Side-chain swaps in a minibinder against a Bacteroidia nucleotidyltransferase domain-containing protein

A phenylalanine in a loop was the most distinctive residue of the site on this target, a nucleotidyltransferase domain-containing protein from Bacteroidia. It sat between a glutamate and a glycine, and beyond it lay a patch of aromatic and aliphatic side chains with charged residues nearby. The binder was a helical miniprotein of 93 residues. All structures and binding outcomes described here were computed predictions, and none was measured.

Target sequence: MNRQHINDLDNEIVKRLKPLKPLRIILFGSYAYGTPTDNSDIDICIVMEKVKSKIEEKRKARKLLKGLPIAKDILIPSKSEYDFYKDEFGSVYMDIDKKGKLLWSNT

Starting binder sequence: NPKKVVKEFLDLLKRIQKKGGKMSLKKFKKIFRELFKVLKNAKLSEKEQEEVKHYLSRIHLKVEKMKDRGQKFVDREEIQAFIFLLEKILKIL

This is the structural model for those sequences.
């Protein structure tokens, strides 16, 4: 029932982030993993086809999510960056790919 | 060898912290990528590998956030956080 379940907050996150045209939206960190070592905010990885400016894309994402329990960590990798690091020992993207909660995918 | 590499990185960060200096993010990333390679090959139990991966991913997340901000230098609070996480890894090794 817990993190396997897509809840109302998860659906709202997806709805608000759709204007960025993401390839994937994945929750990570203590909220998604349920670890007792971190009691922190919702952390969101937004995989994009291309990223011209990470600063600008993060600014847009934070604006779209305003009013929600905001993610403390927003990562916006390009697809190529995500695919490169997901197999790298100890990378944050390996954790996200293996343990993250997939909210949405543009298949 | 992995223990030595982690200890050398720790010693560097601690010296920078005590002198009130800054470390370029470029230099930090280069050393950190070497750390990935060395720790991948460390002879650790399955449980120890998972603990090391956990701390490595937390360091990598902080680096990614700095890159995303266009940050050029690692500040004092970030150096302190990196020291904390690297000390956790050292204890496993």
């Amino acid at each position: 029932m817990n993190r396997q379940h897509i809840n109302d907050l998860d659906n709202e996150i997806v709805k608000r982030l759709k204007p960025l045209k993401p390839l994937r939206i994945i929750l990570f960190g203590s909220y998604a993993y349920g670890t007792p070592t971190d009691n922190s905010d919702i952390d969101i990885c937004i995989v994009m086809e291309k990223v011209k400016s990470k600063i600008e894309e993060k600014r847009k994402a934070r604006k779209l999510l305003k009013g929600l329990p905001i993610a403390k960590d927003i990562l916006i990798p390009s697809k190529s960056e995500y695919d490169f690091y997901k197999d790298e020992f100890g990378s944050v993207y390996m954790d996200i790919d293996k343990k993250g909660k997939l909210l949405w995918s543009n298949t | 060898n992995p223990k030595k590499v982690v200890k050398e990185f720790l010693d560097l960060l601690k010296r920078i912290q005590k002198k009130g200096g800054k470390m370029s993010l470029k230099k930090f990333k280069k050393i950190f990528r070497e750390l990935f390679k060395v720790l991948k090959n460390a002879k650790l139990s399955e449980k120890e590998q998972e603990e090391v991966k956990h701390y490595l991913s937390r360091i990598h997340l902080k680096v990614e956030k700095m890159k995303d901000r266009g940050q050029k230098f690692v500040d004092r609070e970030e150096i302190q956080a990196f020291i904390f996480l690297l000390e956790k890894i050292l204890k496993i090794l």

In the starting model, the binder's Phe36 and Lys40 on helix 2, and Lys53 and Leu56 on helix 3, gathered around target Phe89. Helix 3 continued across the site, with Ser57 bonded backbone to backbone with target Gly90, and with His60 and Leu61 resting against target Val92. Farther along, binder Glu64, Lys65 and Asp68 formed salt bridges with the target's Lys54 or Asp73. Each candidate was made from the running best, initially this design, and compared with it.

The first candidate put tyrosine in place of Leu56, and predicted affinity fell. The leucine had lain against target Phe89 and Gly90, whereas the tyrosine variant could not be placed on the target with confidence. A large ring may have been hard to fit so close to the loop, though there was no reliable structure to show it.

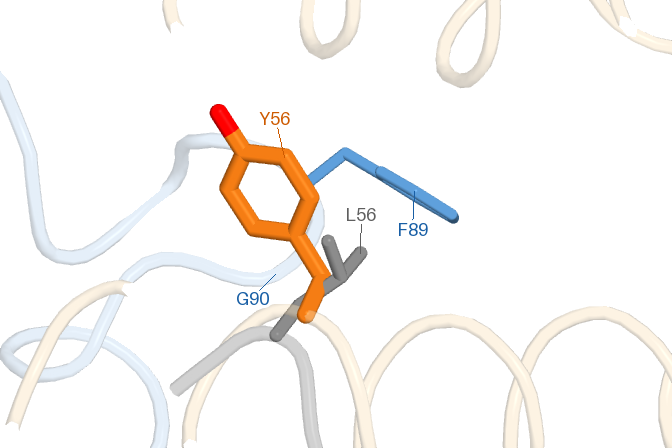
Tyrosine in place of binder Leu56 beside target Phe89 and Gly90, with the old side chain gray, the new one orange and target residues blue. In every panel, a dashed line is a polar contact in that particular model; only those that persist from model to model count as bonds in the text.

Leucine in place of His60, on helix 3, was inferior by the score. The histidine had nestled among target Tyr85, Ser91, Val92 and Tyr93 and made a hydrogen bond to the Val92 backbone. No dependable binding geometry emerged for the variant. Leucine has neither a flat ring nor a polar group, and the position may have needed either or both.

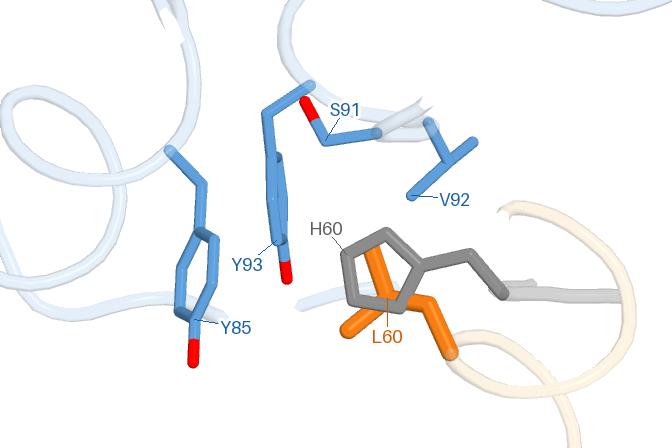
Leucine in place of binder His60, with target Tyr85, Ser91, Val92 and Tyr93.

With arginine in place of Lys40 and aspartate in place of Lys67, predicted affinity decreased. Lys40 had leaned on target Phe89, while Lys67, on helix 3, had only grazed target Glu81. The new complex was too uncertain to read. An aspartate near that glutamate could have been repelled, but the effects of the two swaps could not be separated.

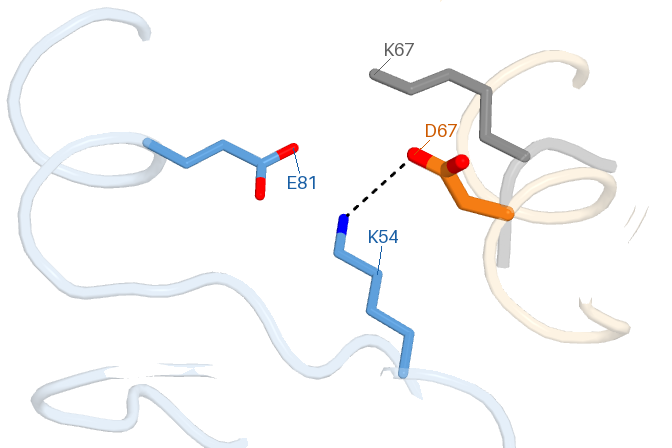
Aspartate in place of binder Lys67, with target Lys54 and Glu81.

Arginine in place of Phe36 made predicted affinity rise sharply. The phenylalanine had covered target Phe89, Gly90 and Ser91. The arginine kept the Gly90 contact and formed a salt bridge with target Glu88, a charge the aromatic ring could not pair with. At this part of the loop, charge pairing seemed to be worth more than nonpolar contact. This candidate became the running best.

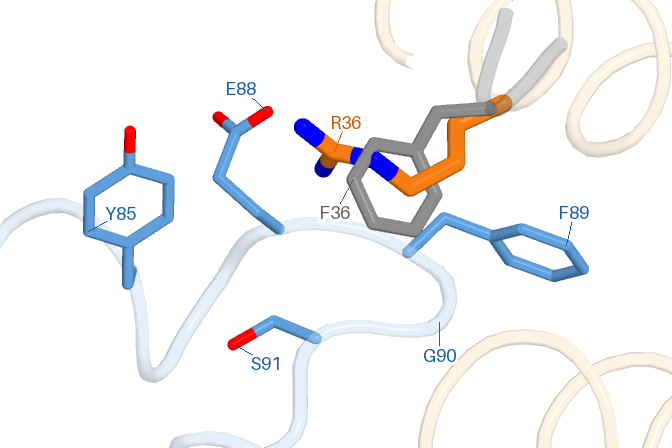
Arginine in place of binder Phe36, with target Tyr85 and the loop from Glu88 to Ser91.

Glutamine in place of Asp68, on helix 3, was superior by the score. The aspartate had touched target Lys54 and, in the running best, paired with target Lys58. The glutamine stayed against Lys54, reached target Leu75 and made hydrogen bonds to the backbone of target Ile74 and Ile76, while its own backbone bonded to that of target Ile55. A longer side chain whose amide both donates and accepts hydrogen bonds probably suited this stretch of main chain. Nearby, binder Glu64 lost its salt bridge to target Lys54 but also its close approach to the like charge of target Glu81. Gln68 was carried forward with Arg36.

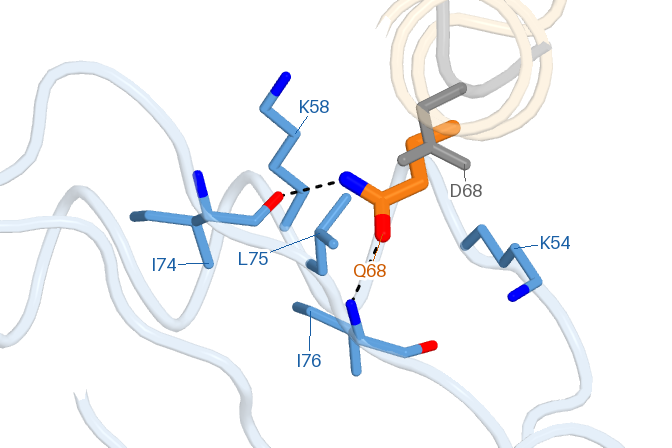
Glutamine in place of binder Asp68, with target Lys54, Lys58, Ile74, Leu75 and Ile76.

The next candidate combined arginine in place of Lys65 with glutamate in place of Lys67, and predicted affinity fell. Arg65 preserved the salt bridge to target Asp73, though without the lysine's packing. Lys67 had by now formed a salt bridge with target Glu81, whereas Glu67 found no lasting partner, and binder Glu64 again sat close to Glu81. Too much negative charge near that target glutamate was a plausible cause, although Arg65 may have contributed.

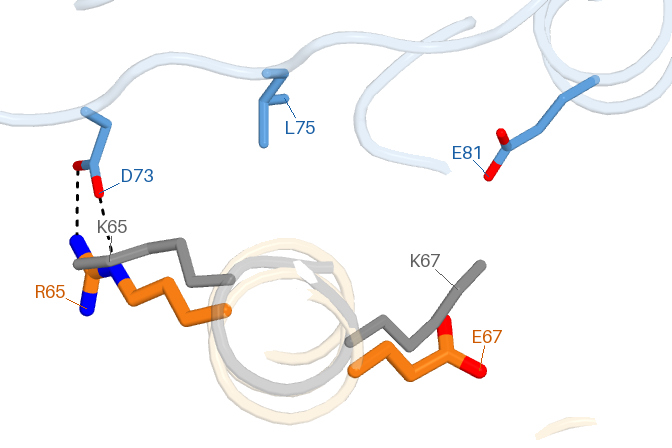
Arginine in place of binder Lys65 and glutamate in place of binder Lys67, with target Asp73, Leu75 and Glu81.

Predicted affinity decreased steeply with asparagine in place of Leu39 and valine in place of Leu61. Position 39, on helix 2, only brushed target Phe89 with either side chain. On helix 3, Leu61 had spanned target Phe28, Leu75 and Val92, but the shorter valine reached only Val92. Leaving that hydrophobic patch underfilled was the likelier explanation, though neither swap was tested alone.

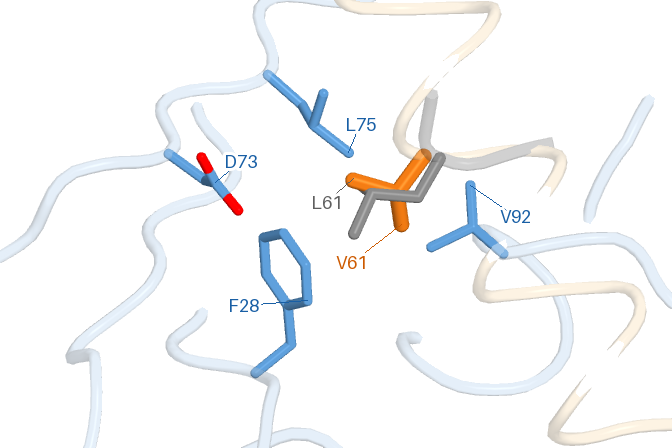
Valine in place of binder Leu61, with target Phe28, Asp73, Leu75 and Val92.

A candidate with arginine in place of Lys53 and aspartate in place of Arg69, both on helix 3, was superior by the score. Lys53 had rested on target Phe89 and Gly90. The arginine lay against target Phe89 and Met94 and formed a salt bridge with target Asp95, despite coming near the target's Lys98 and Lys99. Arg69 had scarcely met target Ile55, whereas the aspartate paired with target Lys58. Binder Glu50 also gained a salt bridge to target Lys99, and binder Arg36 recovered an intermittent contact with target Gly90. Better charge matching at either position could have accounted for the gain, and both swaps entered the running best.

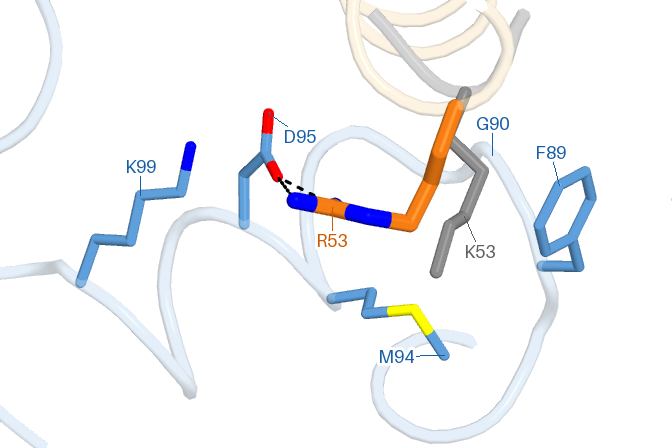
Arginine in place of binder Lys53, with target Phe89, Gly90, Met94, Asp95 and Lys99.

When arginine was put in place of Leu39, predicted affinity fell. The arginine made fuller contact with target Phe89 than the leucine's glancing one, but binder Lys40 lost its own contact with the ring. The swap may simply have traded one contact for another while crowding an already basic part of helix 2 with more positive charge.

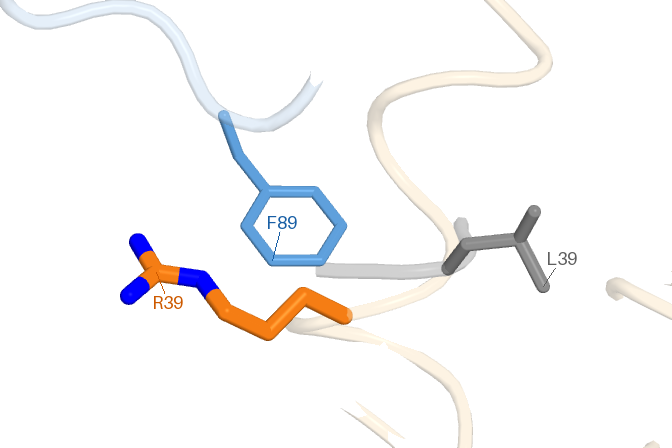
Arginine in place of binder Leu39, with target Phe89.

Glutamate in place of Arg53, together with valine in place of Leu61, was far inferior by the score. The variant had no trustworthy placement on the target, so only the old contacts offered clues. The charge reversal removed the basic partner of target Asp95, and the valine shortened the side chain that had covered target Phe28, Leu75 and Val92. Either could have been costly.

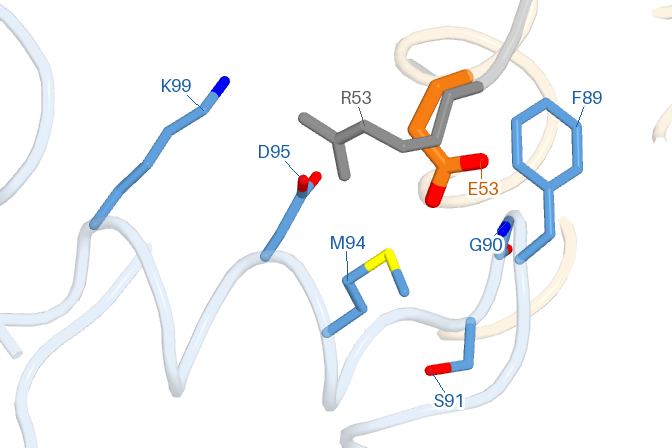
Glutamate in place of binder Arg53, with the variant laid onto the earlier design's pose beside target Phe89, Met94, Asp95 and Lys99.

Tryptophan in place of Lys40 left predicted affinity about the same. The indole rested against target Phe89, as the lysine had. The position apparently accepted very different side chains without rewarding extra aromatic surface, and the running best kept its lysine.

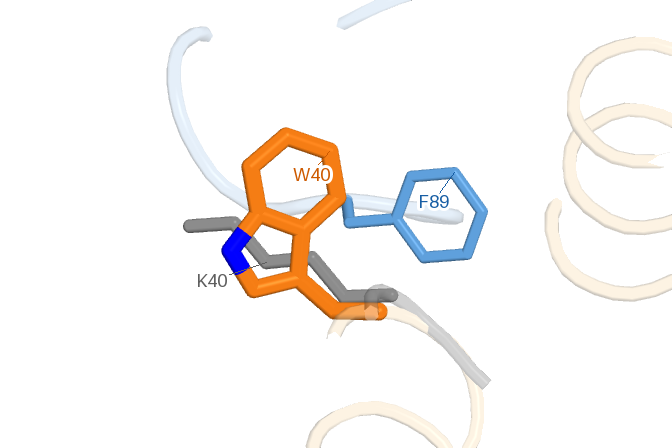
Tryptophan in place of binder Lys40, with target Phe89.

With tyrosine in place of Arg36 and leucine in place of Lys65, predicted affinity decreased. The tyrosine lay against target Phe89 and Gly90 and bonded to the Gly90 backbone, but the salt bridge to target Glu88 was gone. The leucine touched target Asp73 and Leu75, giving up the lysine's ionic link to Asp73. Binder Lys67 also lost its pairing with target Glu81, along with its closeness to target Lys54. The added packing seemed not to repay the lost salt bridges.

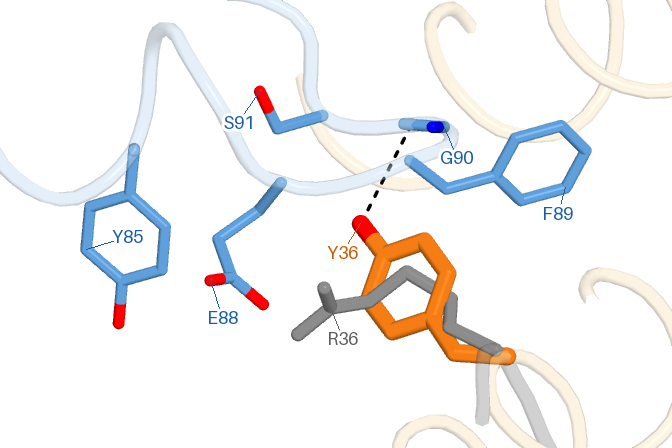
Tyrosine in place of binder Arg36, with target Tyr85, Glu88, Phe89, Gly90 and Ser91.

Alanine in place of the binder's Ile89, on helix 4, made no appreciable difference by the score. Neither side chain had a consistent contact with the target, which fitted the result. Elsewhere, binder Arg33 paired with target Glu88 and binder Arg36 bonded to the backbone of target Phe89, with no evident benefit. The swap was not kept.

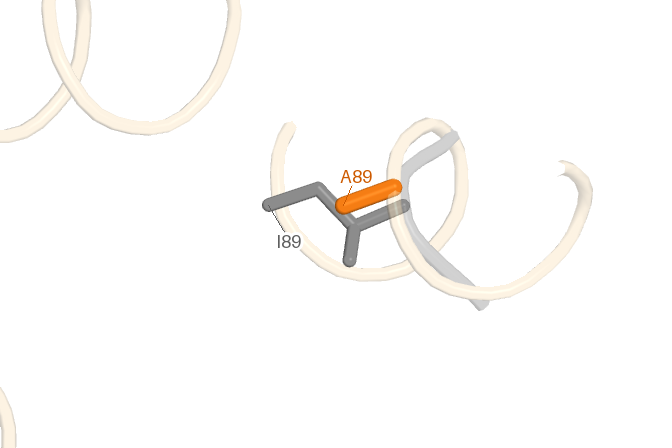
Alanine in place of binder Ile89, with no target residue near enough to be drawn.

Predicted affinity held roughly steady with arginine in place of Lys40 and methionine in place of Glu64. Arg40 leaned on target Phe89 like the lysine before it. Glu64 had touched target Tyr93 and made a hydrogen bond to it, while the methionine gave up that bond and spread across target Glu81, Tyr85 and Tyr93. Binder His60 lost contact with Tyr93, and binder Arg33 gained a salt bridge to target Glu88. Gains and losses may have cancelled, and the running best stayed as it was.

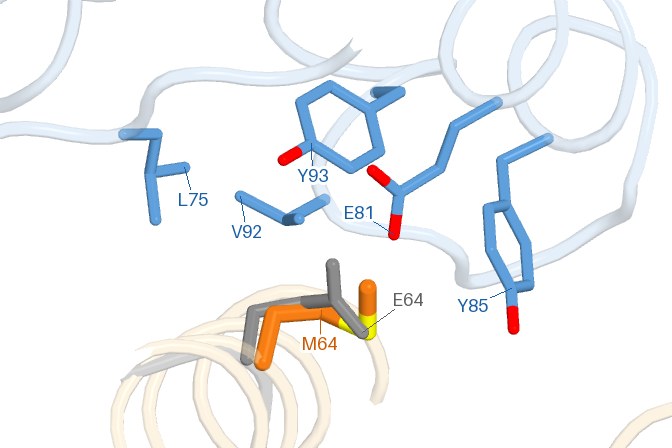
Methionine in place of binder Glu64, with target Leu75, Glu81, Tyr85, Val92 and Tyr93.

Methionine in place of Gln49 and phenylalanine in place of Arg53 gave a candidate that was inferior by the score. The methionine, on helix 3, settled against target Phe89, which the glutamine had only skimmed. Phe53 covered target Phe89, Gly90, Met94 and Asp95 but could not replace the arginine's salt bridge. Binder Ser57 also lost its hydrogen bond to Asp95, and binder Lys67 its salt bridge to target Glu81. Covering the Asp95 carboxylate while removing its polar partners may have outweighed the new packing.

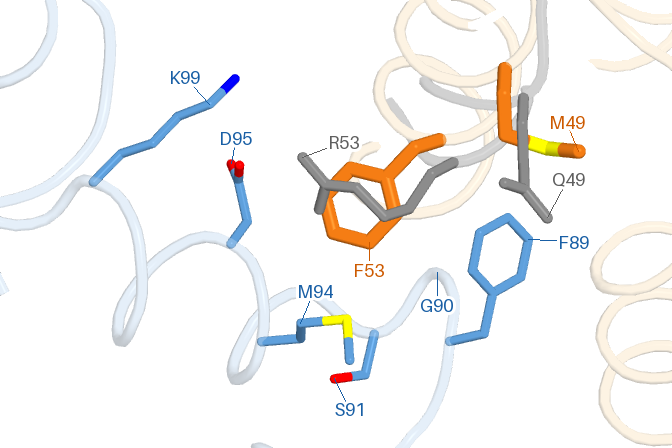
Phenylalanine in place of binder Arg53 and methionine in place of binder Gln49, with target Phe89, Gly90, Met94 and Asp95.

Tyrosine in place of Arg36 was then tried alone, and predicted affinity fell a long way. The ring lay on target Phe89 and Gly90, much as the original phenylalanine had, and the salt bridge to target Glu88 disappeared. This strengthened the inference that the position needed a positive charge. The loss had been smaller when Leu65 accompanied the tyrosine, so that leucine may have softened it.

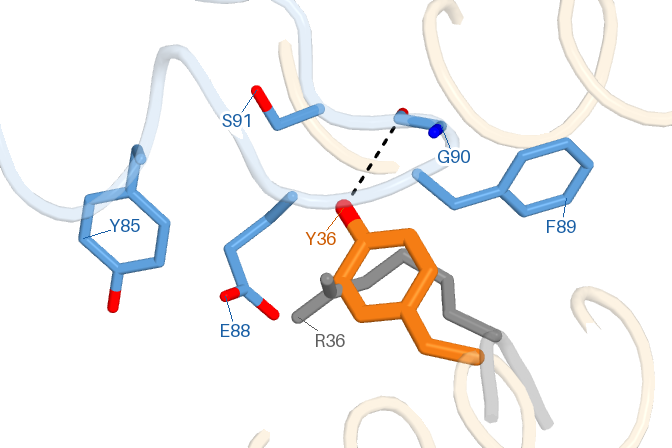
Tyrosine in place of binder Arg36, beside target Tyr85 and the loop from Glu88 to Ser91.

Serine in place of Leu56 came out about level by the score. It gave up the leucine's contact with target Phe89 but stayed against target Gly90 and made a hydrogen bond to its backbone. Meanwhile binder Leu39 closed onto target Phe89, and binder Arg36 bonded to that residue's backbone. These additions perhaps made up for the smaller side chain. Leu56 was retained.

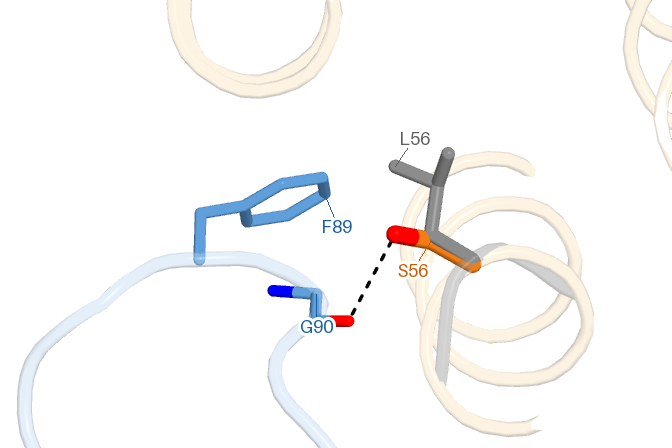
Serine in place of binder Leu56, with target Phe89 and Gly90.

For the candidate with alanine in place of Val52 and isoleucine in place of Leu56, predicted affinity decreased. The alanine, on helix 3, lost the valine's faint contact with target Phe89, and the isoleucine kept target Gly90 but not Phe89. Binder Arg36 lost its hold on target Glu88 and Gly90, and binder Glu50 its salt bridge to target Lys99. Since serine had given up Phe89 without penalty, this wider disturbance was the more likely cause, though it could not be assigned to either swap.

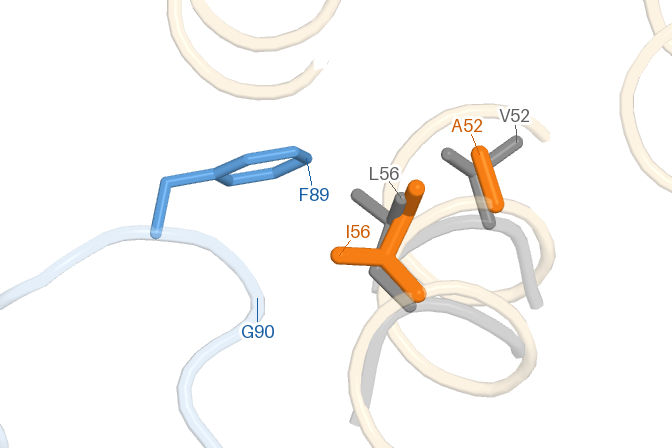
Isoleucine in place of binder Leu56 and alanine in place of binder Val52, with target Phe89 and Gly90.

Asparagine in place of the binder's His54, on helix 3, left predicted affinity essentially unchanged. The histidine had only brushed target Asp95, and the asparagine made similarly slight contact with target Asp95 and Lys99. The position appeared peripheral, and the swap was not carried forward.

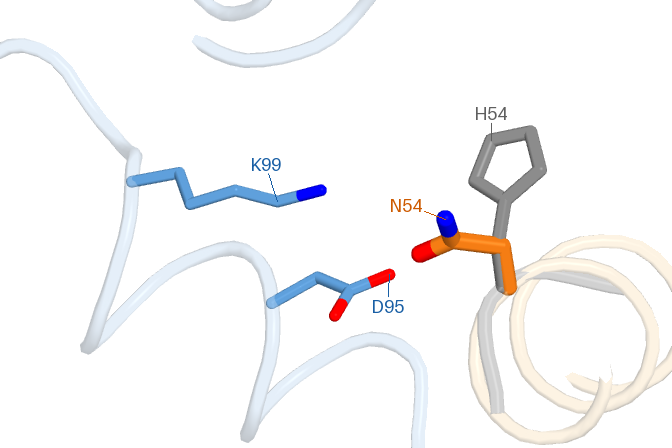
Asparagine in place of binder His54, with target Asp95 and Lys99.

The best design overall carried arginine in place of Phe36, arginine in place of Lys53, glutamine in place of Asp68 and aspartate in place of Arg69. It was far superior to the starting design by the score, and its interface was predicted with confidence.

Final binder sequence: NPKKVVKEFLDLLKRIQKKGGKMSLKKFKKIFRELRKVLKNAKLSEKEQEEVRHYLSRIHLKVEKMKQDGQKFVDREEIQAFIFLLEKILKIL

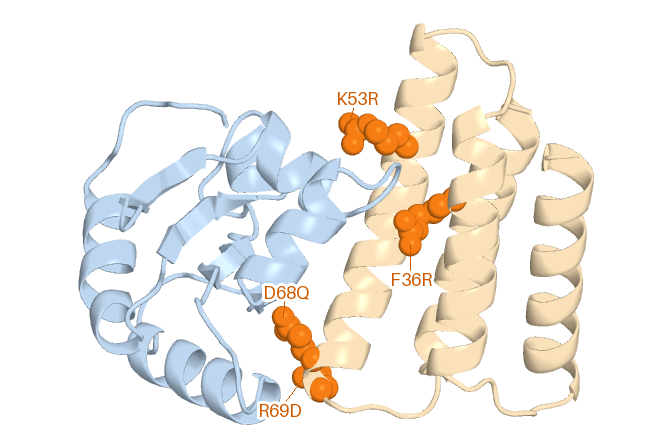
The whole final complex, with the target pale blue, the binder pale orange and the side chains that differ from the start as orange spheres.

The predictions favored a binder that laid helix 3 across the target's hydrophobic patch and matched the charges and backbone groups around it. The clearest preferences, each isolated by a single swap, were arginine at binder position 36, paired with target Glu88, and glutamine at 68, bonded to the backbone of target Ile74 and Ile76. At the center, the favored arrangement kept binder His60 bonded to the backbone of target Val92, and binder Leu61 long enough to reach target Phe28 and Leu75, although the evidence for the leucine came only from paired swaps. Binder Ser57, never varied, held target Gly90 and Asp95.

Paired swaps also pointed toward arginine at binder position 53 for target Asp95, aspartate at 69 for target Lys58 and lysine at 67 for target Glu81. Binder Glu50 and Lys65 added salt bridges to target Lys99 and Asp73, respectively. There was latitude at binder position 40, and position 56 accepted leucine or serine. The predictions disfavored an aromatic ring at binder position 36, arginine at 39, tyrosine at 56 and leucine at 60, as well as candidates that shortened Leu61, put an acid at 67 or removed the positive charge at 53. Around target Phe89, no candidate that added bulk or nonpolar contact alone raised predicted affinity, and the favored designs instead paired with the nearby acids, target Glu88 and Asp95.